One helical arginine stands out on the target, a carrier domain-containing protein from Streptomyces: the starting antibody Fv meets it with a salt bridge, a hydrogen bond and hydrophobic side chains. The light chain covers this arginine and a nearby nonpolar patch, while the heavy chain reaches over an acidic stretch.

Target sequence: MAEVRDQIRSFIIKEILKGGSEDDLADDLNLRESGVLNSLATMQLVTFIEDEFGIDVALHDPRLHFTTVTHLTQYVKDRQAQPDER

Starting Fv: VH: QVQLLESGGKLVKPGGSLRLSCAASGFTFSRYSMIWIRQAPGKGLEWISYISVVRNQTIYADSLMGRFTISRDNAKNSLYLQMNSLRTEDTAVYYCARIPNGLDPETGELKYDHHWGQGTLVTVSS VL: DIVMTQSPLSLPVTPGEPASISCRSSQSLLLFKFMTFLEWYLQKPGQSPQLLIYLEDIRASGVPDRFSGSGSGTDFTLKISRVEAEDAGVYYCMQSLEDPRTFGGGTKVEIK

Backbone model:
């Protein structure tokens, strides 16, 4: 549970923000409007989510989940509880 | 109550400089990214400058050609726009705006509570 | 910068009738096969702009369902199924794919 949130946060801080403190990234921060997720960063984050958690993001409309750490964490947990159908 | 109040707009000659201020109250200013938007008389909206809450990263419209600088002072709850080398096409009402952030505690959905100031008029004329 | 072009410039509408506003981007706003970074705003007379639609077709909270968005990667439409008097104002599309974000030139909707 905390592992999913922590993995997502770690990726954003390390790879998208290129370092910094945990305090820079509130869980309810609007990632798009805050400037964290531009187009490139969004693609990087989707690739990370797919590879790390084994989720095919394209199978379900993710538009309302790639918004905050809180929403994205819940999206991943929901997909882990109901694995993707092919 | 959320308030944004722009000030500093006045008549300036081409080539002059001007600093606009935006005083914020009624919310935790340091938690919000901020923008400047302008509207020339009888014309549409132009997004001109942005400063992020994350690391104060700044972005400018290309139309500004490097002449403007956005900054903020979180201790004073203030946003600024330094305008240099002013031109007649910079004549506009300048608005500051707060970009929505956070989640609605009842629904868990993103907030879309945009808030804009009333604007300050900058006139650049000989 | 991405250029956004709106049409028409002015749209007189009889109350109760539908309205349709077009917007075209100079490049695709589609990311990821399904995220199209296109927003619609309304600026009513004497008021600040308000968000109507984001991600091409998602209504912002509190926006009536008579407003709908649609489009492709470069051609977008805002529809109002039955125009009401309070819908008068200037409508803007805006791309949010790349910074700097850019607005269309606006469409003035007038109620006859």

Binder residues carry H: or L: for the heavy or light chain, and target residues have no prefix. Numbering is sequential along each chain. All structures and binding outcomes here come from computation, not experiment.

## Variant 1: H:Arg31 and L:Phe34

The edits are H:Arg31 to Pro and L:Phe34 to Trp. The arginine forms a salt bridge with Asp28, and the phenylalanine rests on Ala58 and Pro62. The variant ranks worse than the start, which remains the running best. Tryptophan adds Val46, Val57, Arg63 and Phe66, but proline only grazes Leu29. Proline's rigidity or tryptophan's bulk may be responsible.

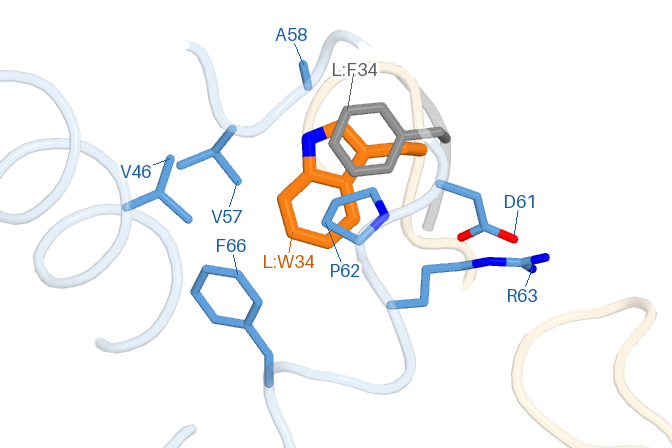
L:Phe34 to Trp near Val46, Pro62 and Phe66, with the old side chain gray, the new one orange and target residues blue. Dashes in these pictures mark polar contacts in a single prediction; the description keeps to bonds found in a majority of the models.

## Variant 2: H:Pro105 and L:Phe32

H:Pro105 to Glu changes a residue with no lasting target contact, and L:Phe32 to Val replaces a ring lying against Val46. Computed binding goes up, and both edits enter the running best. Valine touches Met43 as well as Val46, while the glutamate finds no partner. A compact side chain may fit this patch better, though neither edit is tested alone.

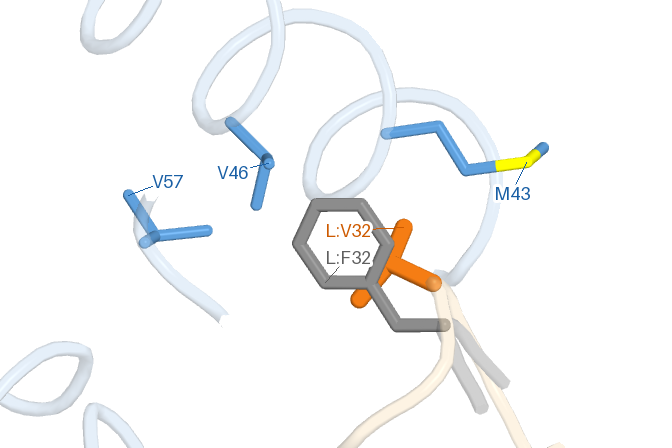
L:Phe32 to Val beside Met43, Val46 and Val57.

## Variant 3: H:Arg31 and H:Gly108

H:Arg31 to Leu replaces Asp28's salt-bridge partner, and H:Gly108 to Asn alters a residue whose backbone bonds to His71. The ranking is about the same, and neither is kept. Leucine makes no steady contact, while asparagine preserves the backbone bond. The salt bridge may contribute little.

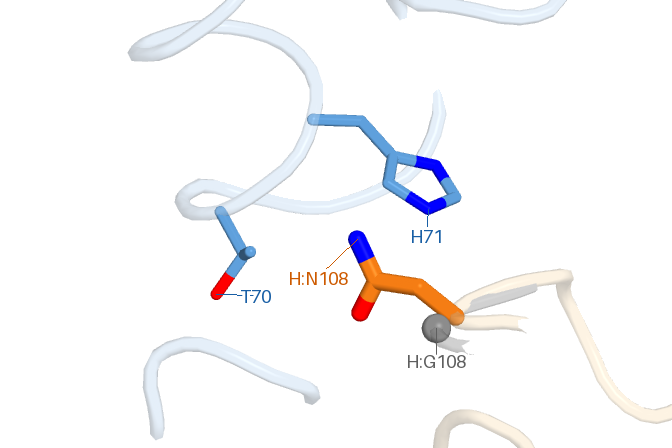
H:Gly108 to Asn beside Thr70 and His71.

## Variant 4: H:Ile99

H:Ile99 to Ala shortens a side chain pressed against Glu33. The modelled interaction gets stronger, making this the running best. Alanine hardly reaches Glu33, but H:Pro100 now meets it, and H:Val54 takes over from H:Tyr50 in bonding to the Ser34 backbone. Removing nonpolar bulk beside a carboxylate probably lets the loops settle.

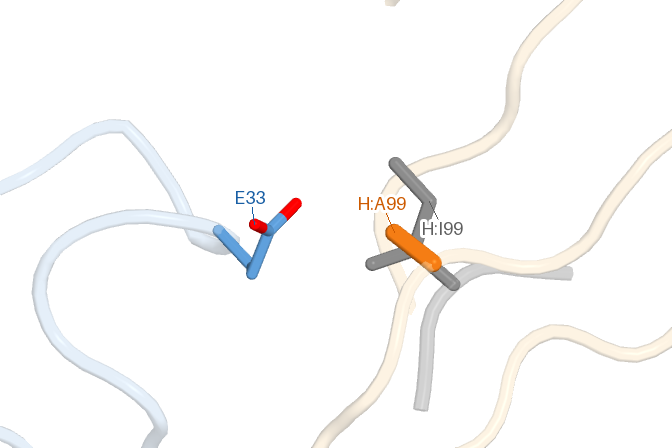
H:Ile99 to Ala next to Glu33.

## Variant 5: H:Gly102

H:Gly102 to Pro edits a residue sharing a backbone hydrogen bond with Asp28. The edit is expected to hurt and is dropped. Proline lies against Asn30, Thr67 and Thr68, but the bond disappears. Lacking an amide hydrogen and glycine's flexibility, it probably cannot make the same approach.

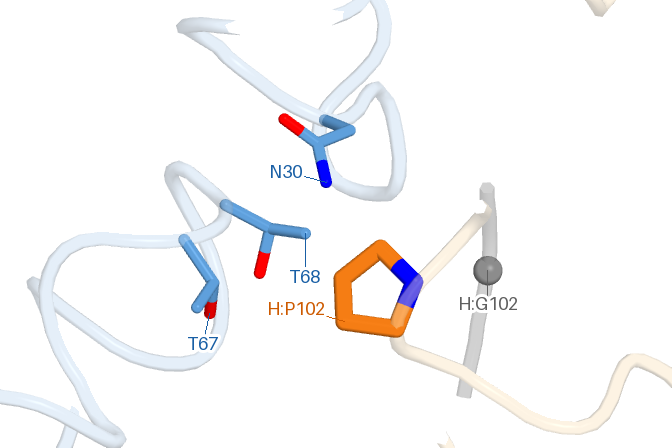
H:Gly102 to Pro near Asn30, Thr67 and Thr68, with the old binder overlaid on the new pose.

## Variant 6: H:Leu110

H:Leu110 to Gln puts a polar group where leucine touches Thr67. Computed binding holds about level, so leucine stays. Glutamine keeps Thr67 and hydrogen-bonds to Asn30, while H:Leu103 loses His71 and L:Tyr54 loses Leu64. The gain and losses may cancel.

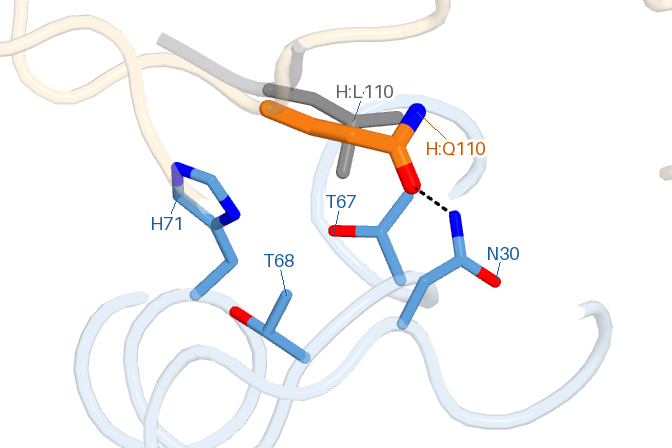
H:Leu110 to Gln among Asn30, Thr67, Thr68 and His71.

## Variant 7: L:Leu55

L:Leu55 to Phe enlarges a residue that leans on Arg63 and bonds to it through the backbone. This ranks better and becomes the running best. Phenylalanine retains those interactions and also reaches Leu64. That wider nonpolar cover may explain its advantage over leucine, without implying that only a ring can serve here.

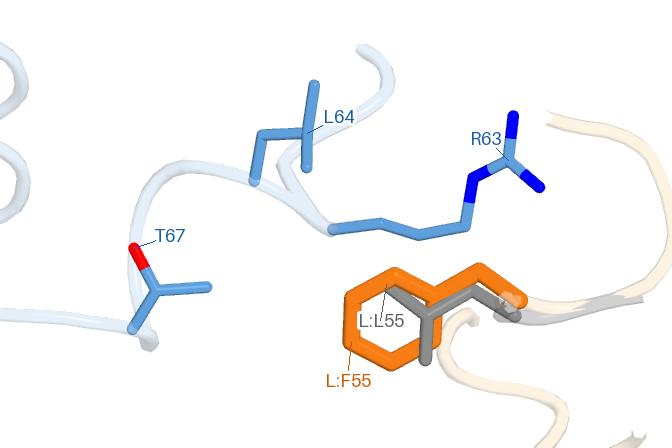
L:Leu55 to Phe beside Arg63, Leu64 and Thr67.

## Variant 8: H:Asn101 and L:Ile58

H:Asn101 to Leu comes with L:Ile58 to Leu. The asparagine touches Leu29 and bonds to the Asn30 backbone; the isoleucine covers Arg63 and Leu64. Computed binding goes down, and both are discarded. H:Leu101 keeps Leu29 and bonds to Asn30 through its own backbone, but H:Gly102 loses Asp28, and L:Leu58 misses Leu64. Either loss could matter.

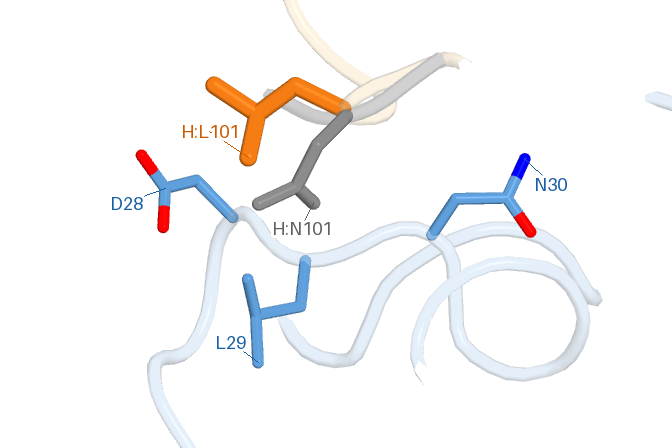
H:Asn101 to Leu along Asp28, Leu29 and Asn30.

## Variant 9: H:Asn101 and H:Tyr112

H:Asn101 to Ala trims the partner of Leu29 and Asn30, and H:Tyr112 to Lys replaces a residue that by now touches and hydrogen-bonds to Glu33. The modelled interaction gets far weaker, so the running best stands. Lysine forms a salt bridge with Glu33, but alanine only brushes Asn30, and H:Gly102 again loses Asp28. A charge pair apparently cannot replace this loop's close fit.

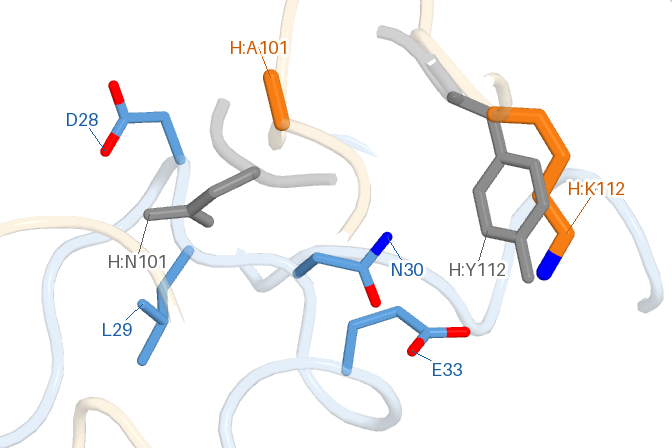
H:Asn101 to Ala and H:Tyr112 to Lys with Asp28, Leu29, Asn30 and Glu33.

## Variant 10: L:Phe37 and L:Leu97

This variant combines L:Phe37 to Asp with L:Leu97 to His. The ring lies on Arg32, and the leucine backbone bonds to Arg32 and Ser39. It ranks far worse and is set aside. Aspartate makes a salt bridge with Arg32, while histidine keeps only the Ser39 bond. Arg32 may prefer aromatic cover and a backbone partner to a charge that is costly to bury.

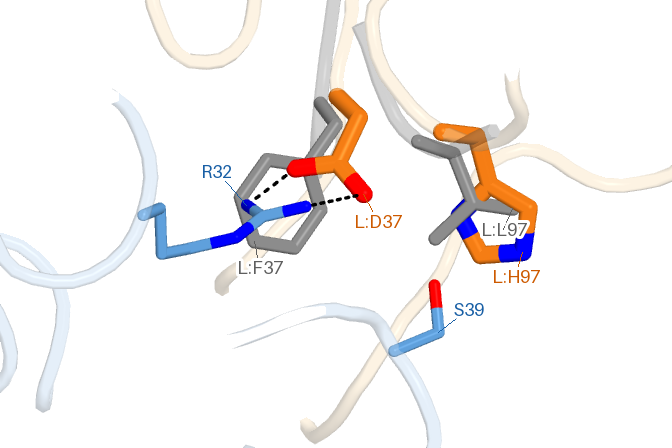
L:Phe37 to Asp and L:Leu97 to His near Arg32 and Ser39.

## Variant 11: H:Gly102 and L:Phe37

H:Gly102 to Glu and L:Phe37 to Ala change Asp28's backbone partner and the ring on Arg32. Together they are expected to hurt badly, and neither is kept. Glutamate has no stable contact, and alanine scarcely reaches Arg32. An acid beside Asp28 and a gap over Arg32 are both plausible causes.

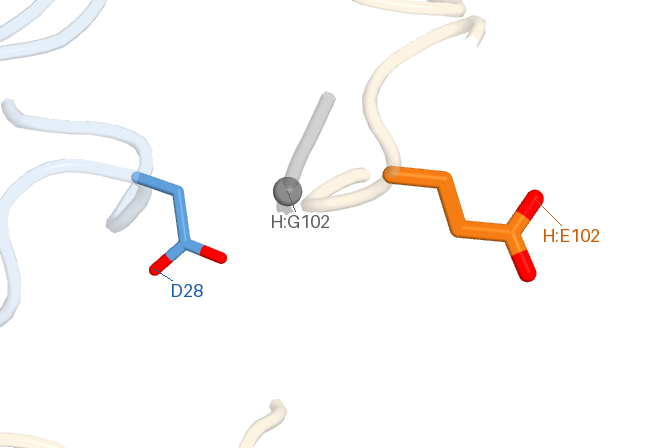
H:Gly102 to Glu next to Asp28.

## Variant 12: H:Val54 and L:Asp57

The edits are H:Val54 to Met and L:Asp57 to Trp. Valine sits against Ser34 and Val36, and aspartate forms the salt bridge with Arg63. The modelled interaction weakens, leaving the running best unchanged. Methionine keeps Val36 and the Ser34 backbone bond and extends to Leu17 and Asp24. Tryptophan rests on Arg63 without balancing its charge, which may be the cost.

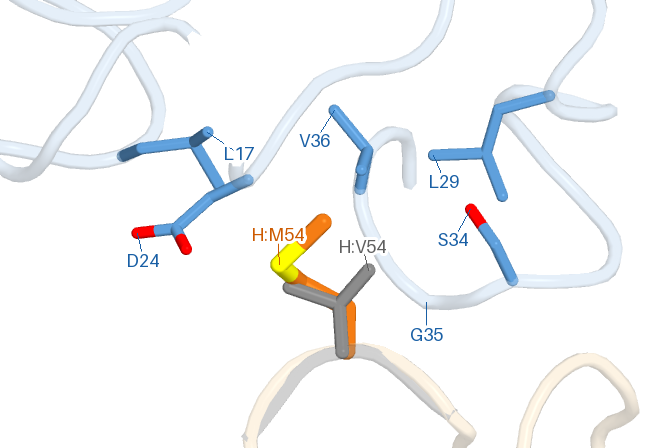
H:Val54 to Met among Leu17, Asp24, Ser34 and Val36.

## Variant 13: H:Gly102 and L:Phe55

H:Gly102 to Ser alters the residue bonded to Asp28, and L:Phe55 to Leu removes the ring over Arg63 and Leu64. Computed binding goes down sharply, and both are dropped. Serine has no steady contact, and leucine retains only its backbone bond to Arg63. Even a small side chain may disturb the glycine's conformation, though the reversion probably contributes too.

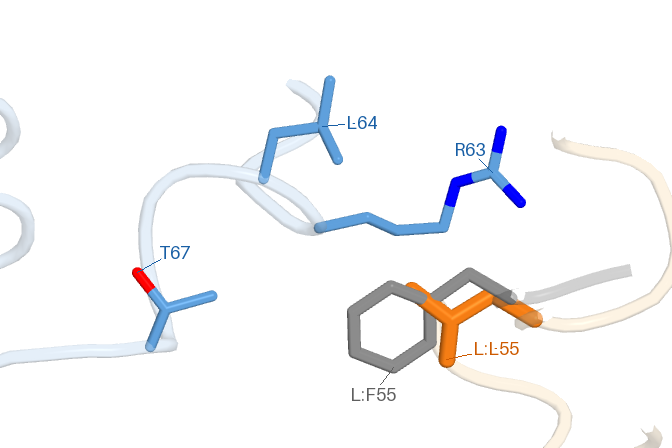
L:Phe55 to Leu beside Arg63, Leu64 and Thr67.

## Variant 14: L:Phe34 and L:Phe55

L:Phe34 to Ile replaces the ring now spanning Val46, Val57, Pro62, Arg63 and Phe66, and L:Phe55 to Ile replaces the one on Arg63 and Leu64. The variant ranks about level, so both rings stay. L:Ile34 keeps Val57, Pro62 and Phe66, while L:Ile55 only skims its partners. The contacts do not explain why this thinner packing is tolerated.

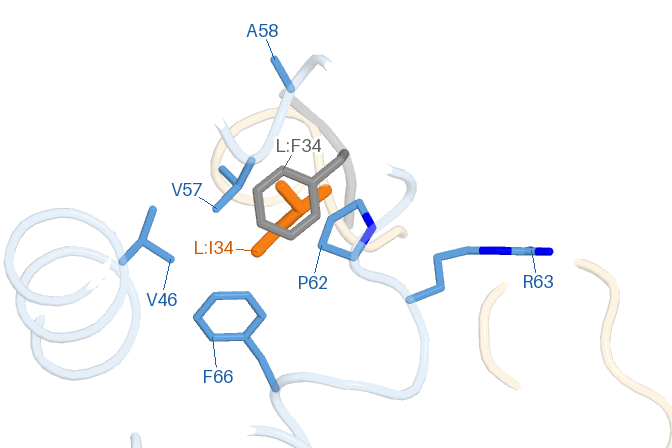
L:Phe34 to Ile near Val46, Val57, Pro62 and Phe66.

## Variant 15: H:Pro100 and H:Glu109

H:Pro100 to Val accompanies H:Glu109 to Asp. The proline rests on Glu33, and the glutamate just grazes His71. The pair ranks far worse and is discarded. Valine hardly meets Glu33, aspartate has no regular partner, and H:Tyr112 loses its hold on Glu33. Proline may brace the loop, although its effect is not isolated.

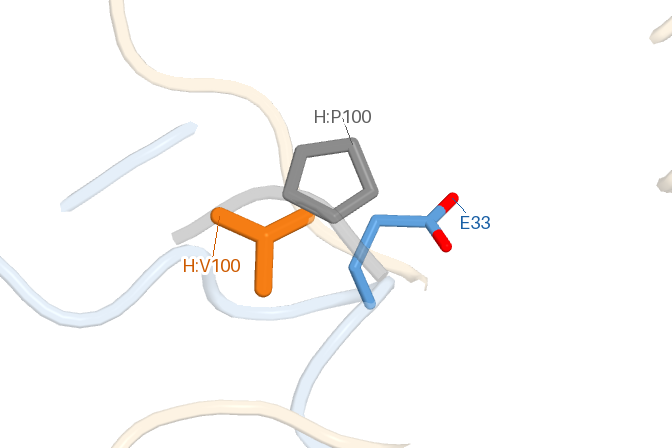
H:Pro100 to Val next to Glu33.

## Variant 16: H:Leu103 and H:Leu110

H:Leu103 to Val shortens a side chain lying among Asp28, Thr68, Thr70 and His71, and H:Leu110 to Pro changes one touching Thr67. Computed binding goes down, and neither is kept. Proline touches Thr67 and His71, but valine only brushes Asp28 and His71, and H:Tyr112 loses Glu33. Lost reach or a reshaped loop could explain the drop.

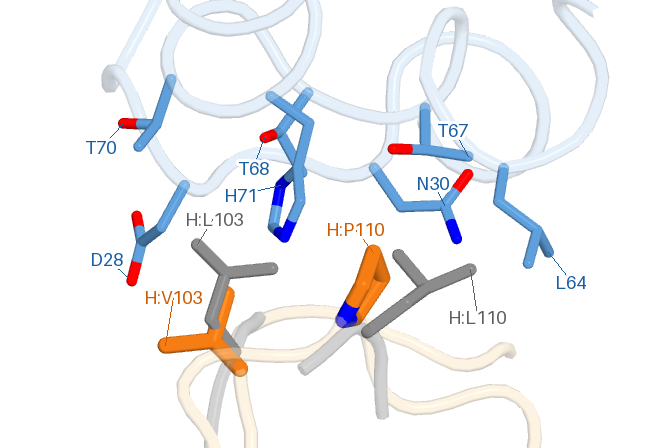
H:Leu103 to Val and H:Leu110 to Pro near Asp28, Thr67, Thr68, Thr70 and His71.

## The overall best

The best design is variant 7, which carries H:Ile99 to Ala, H:Pro105 to Glu, L:Phe32 to Val and L:Leu55 to Phe. It ranks far better than the start, and its interface is predicted with confidence.

Final Fv: VH: QVQLLESGGKLVKPGGSLRLSCAASGFTFSRYSMIWIRQAPGKGLEWISYISVVRNQTIYADSLMGRFTISRDNAKNSLYLQMNSLRTEDTAVYYCARAPNGLDEETGELKYDHHWGQGTLVTVSS VL: DIVMTQSPLSLPVTPGEPASISCRSSQSLLLVKFMTFLEWYLQKPGQSPQLLIYFEDIRASGVPDRFSGSGSGTDFTLKISRVEAEDAGVYYCMQSLEDPRTFGGGTKVEIK

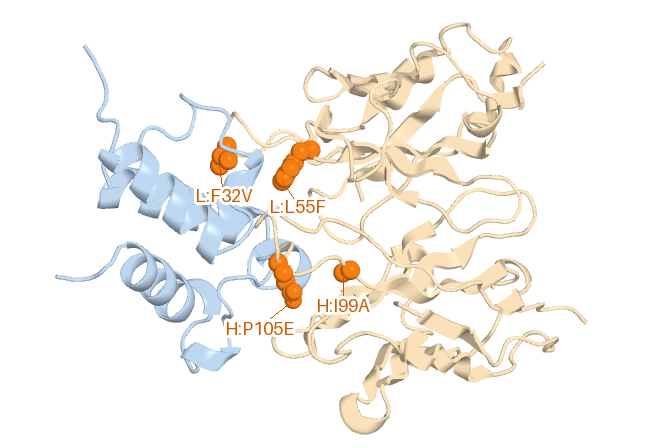
The final complex, with the target pale blue, the binder pale orange and side chains that differ from the start as orange spheres.

## What this target wants

The predictions favor a CDR-H3 that fits closely from Asp28 to Glu33. That means a small residue like H:Ala99 beside Glu33, and H:Gly102 for the backbone bond to Asp28. Paired edits also suggest keeping rigid H:Pro100, polar H:Asn101, the nonpolar reach of H:Leu103 and the hydrogen-bonding ring of H:Tyr112.

On the light chain, they favor aromatic L:Phe37 over Arg32, acidic L:Asp57 opposite Arg63, and hydrophobic L:Val32 and L:Phe34 around Val46, again on evidence from paired edits. L:Phe55 outranks leucine beside Arg63 and Leu64, though L:Ile34 and L:Ile55 together are tolerated.

The predictions disfavor replacing H:Gly102 or disturbing the loop around it. Variants that trade aromatic packing for new salt bridges rank far worse, and a larger side chain that touches more of the target does not guarantee better computed binding.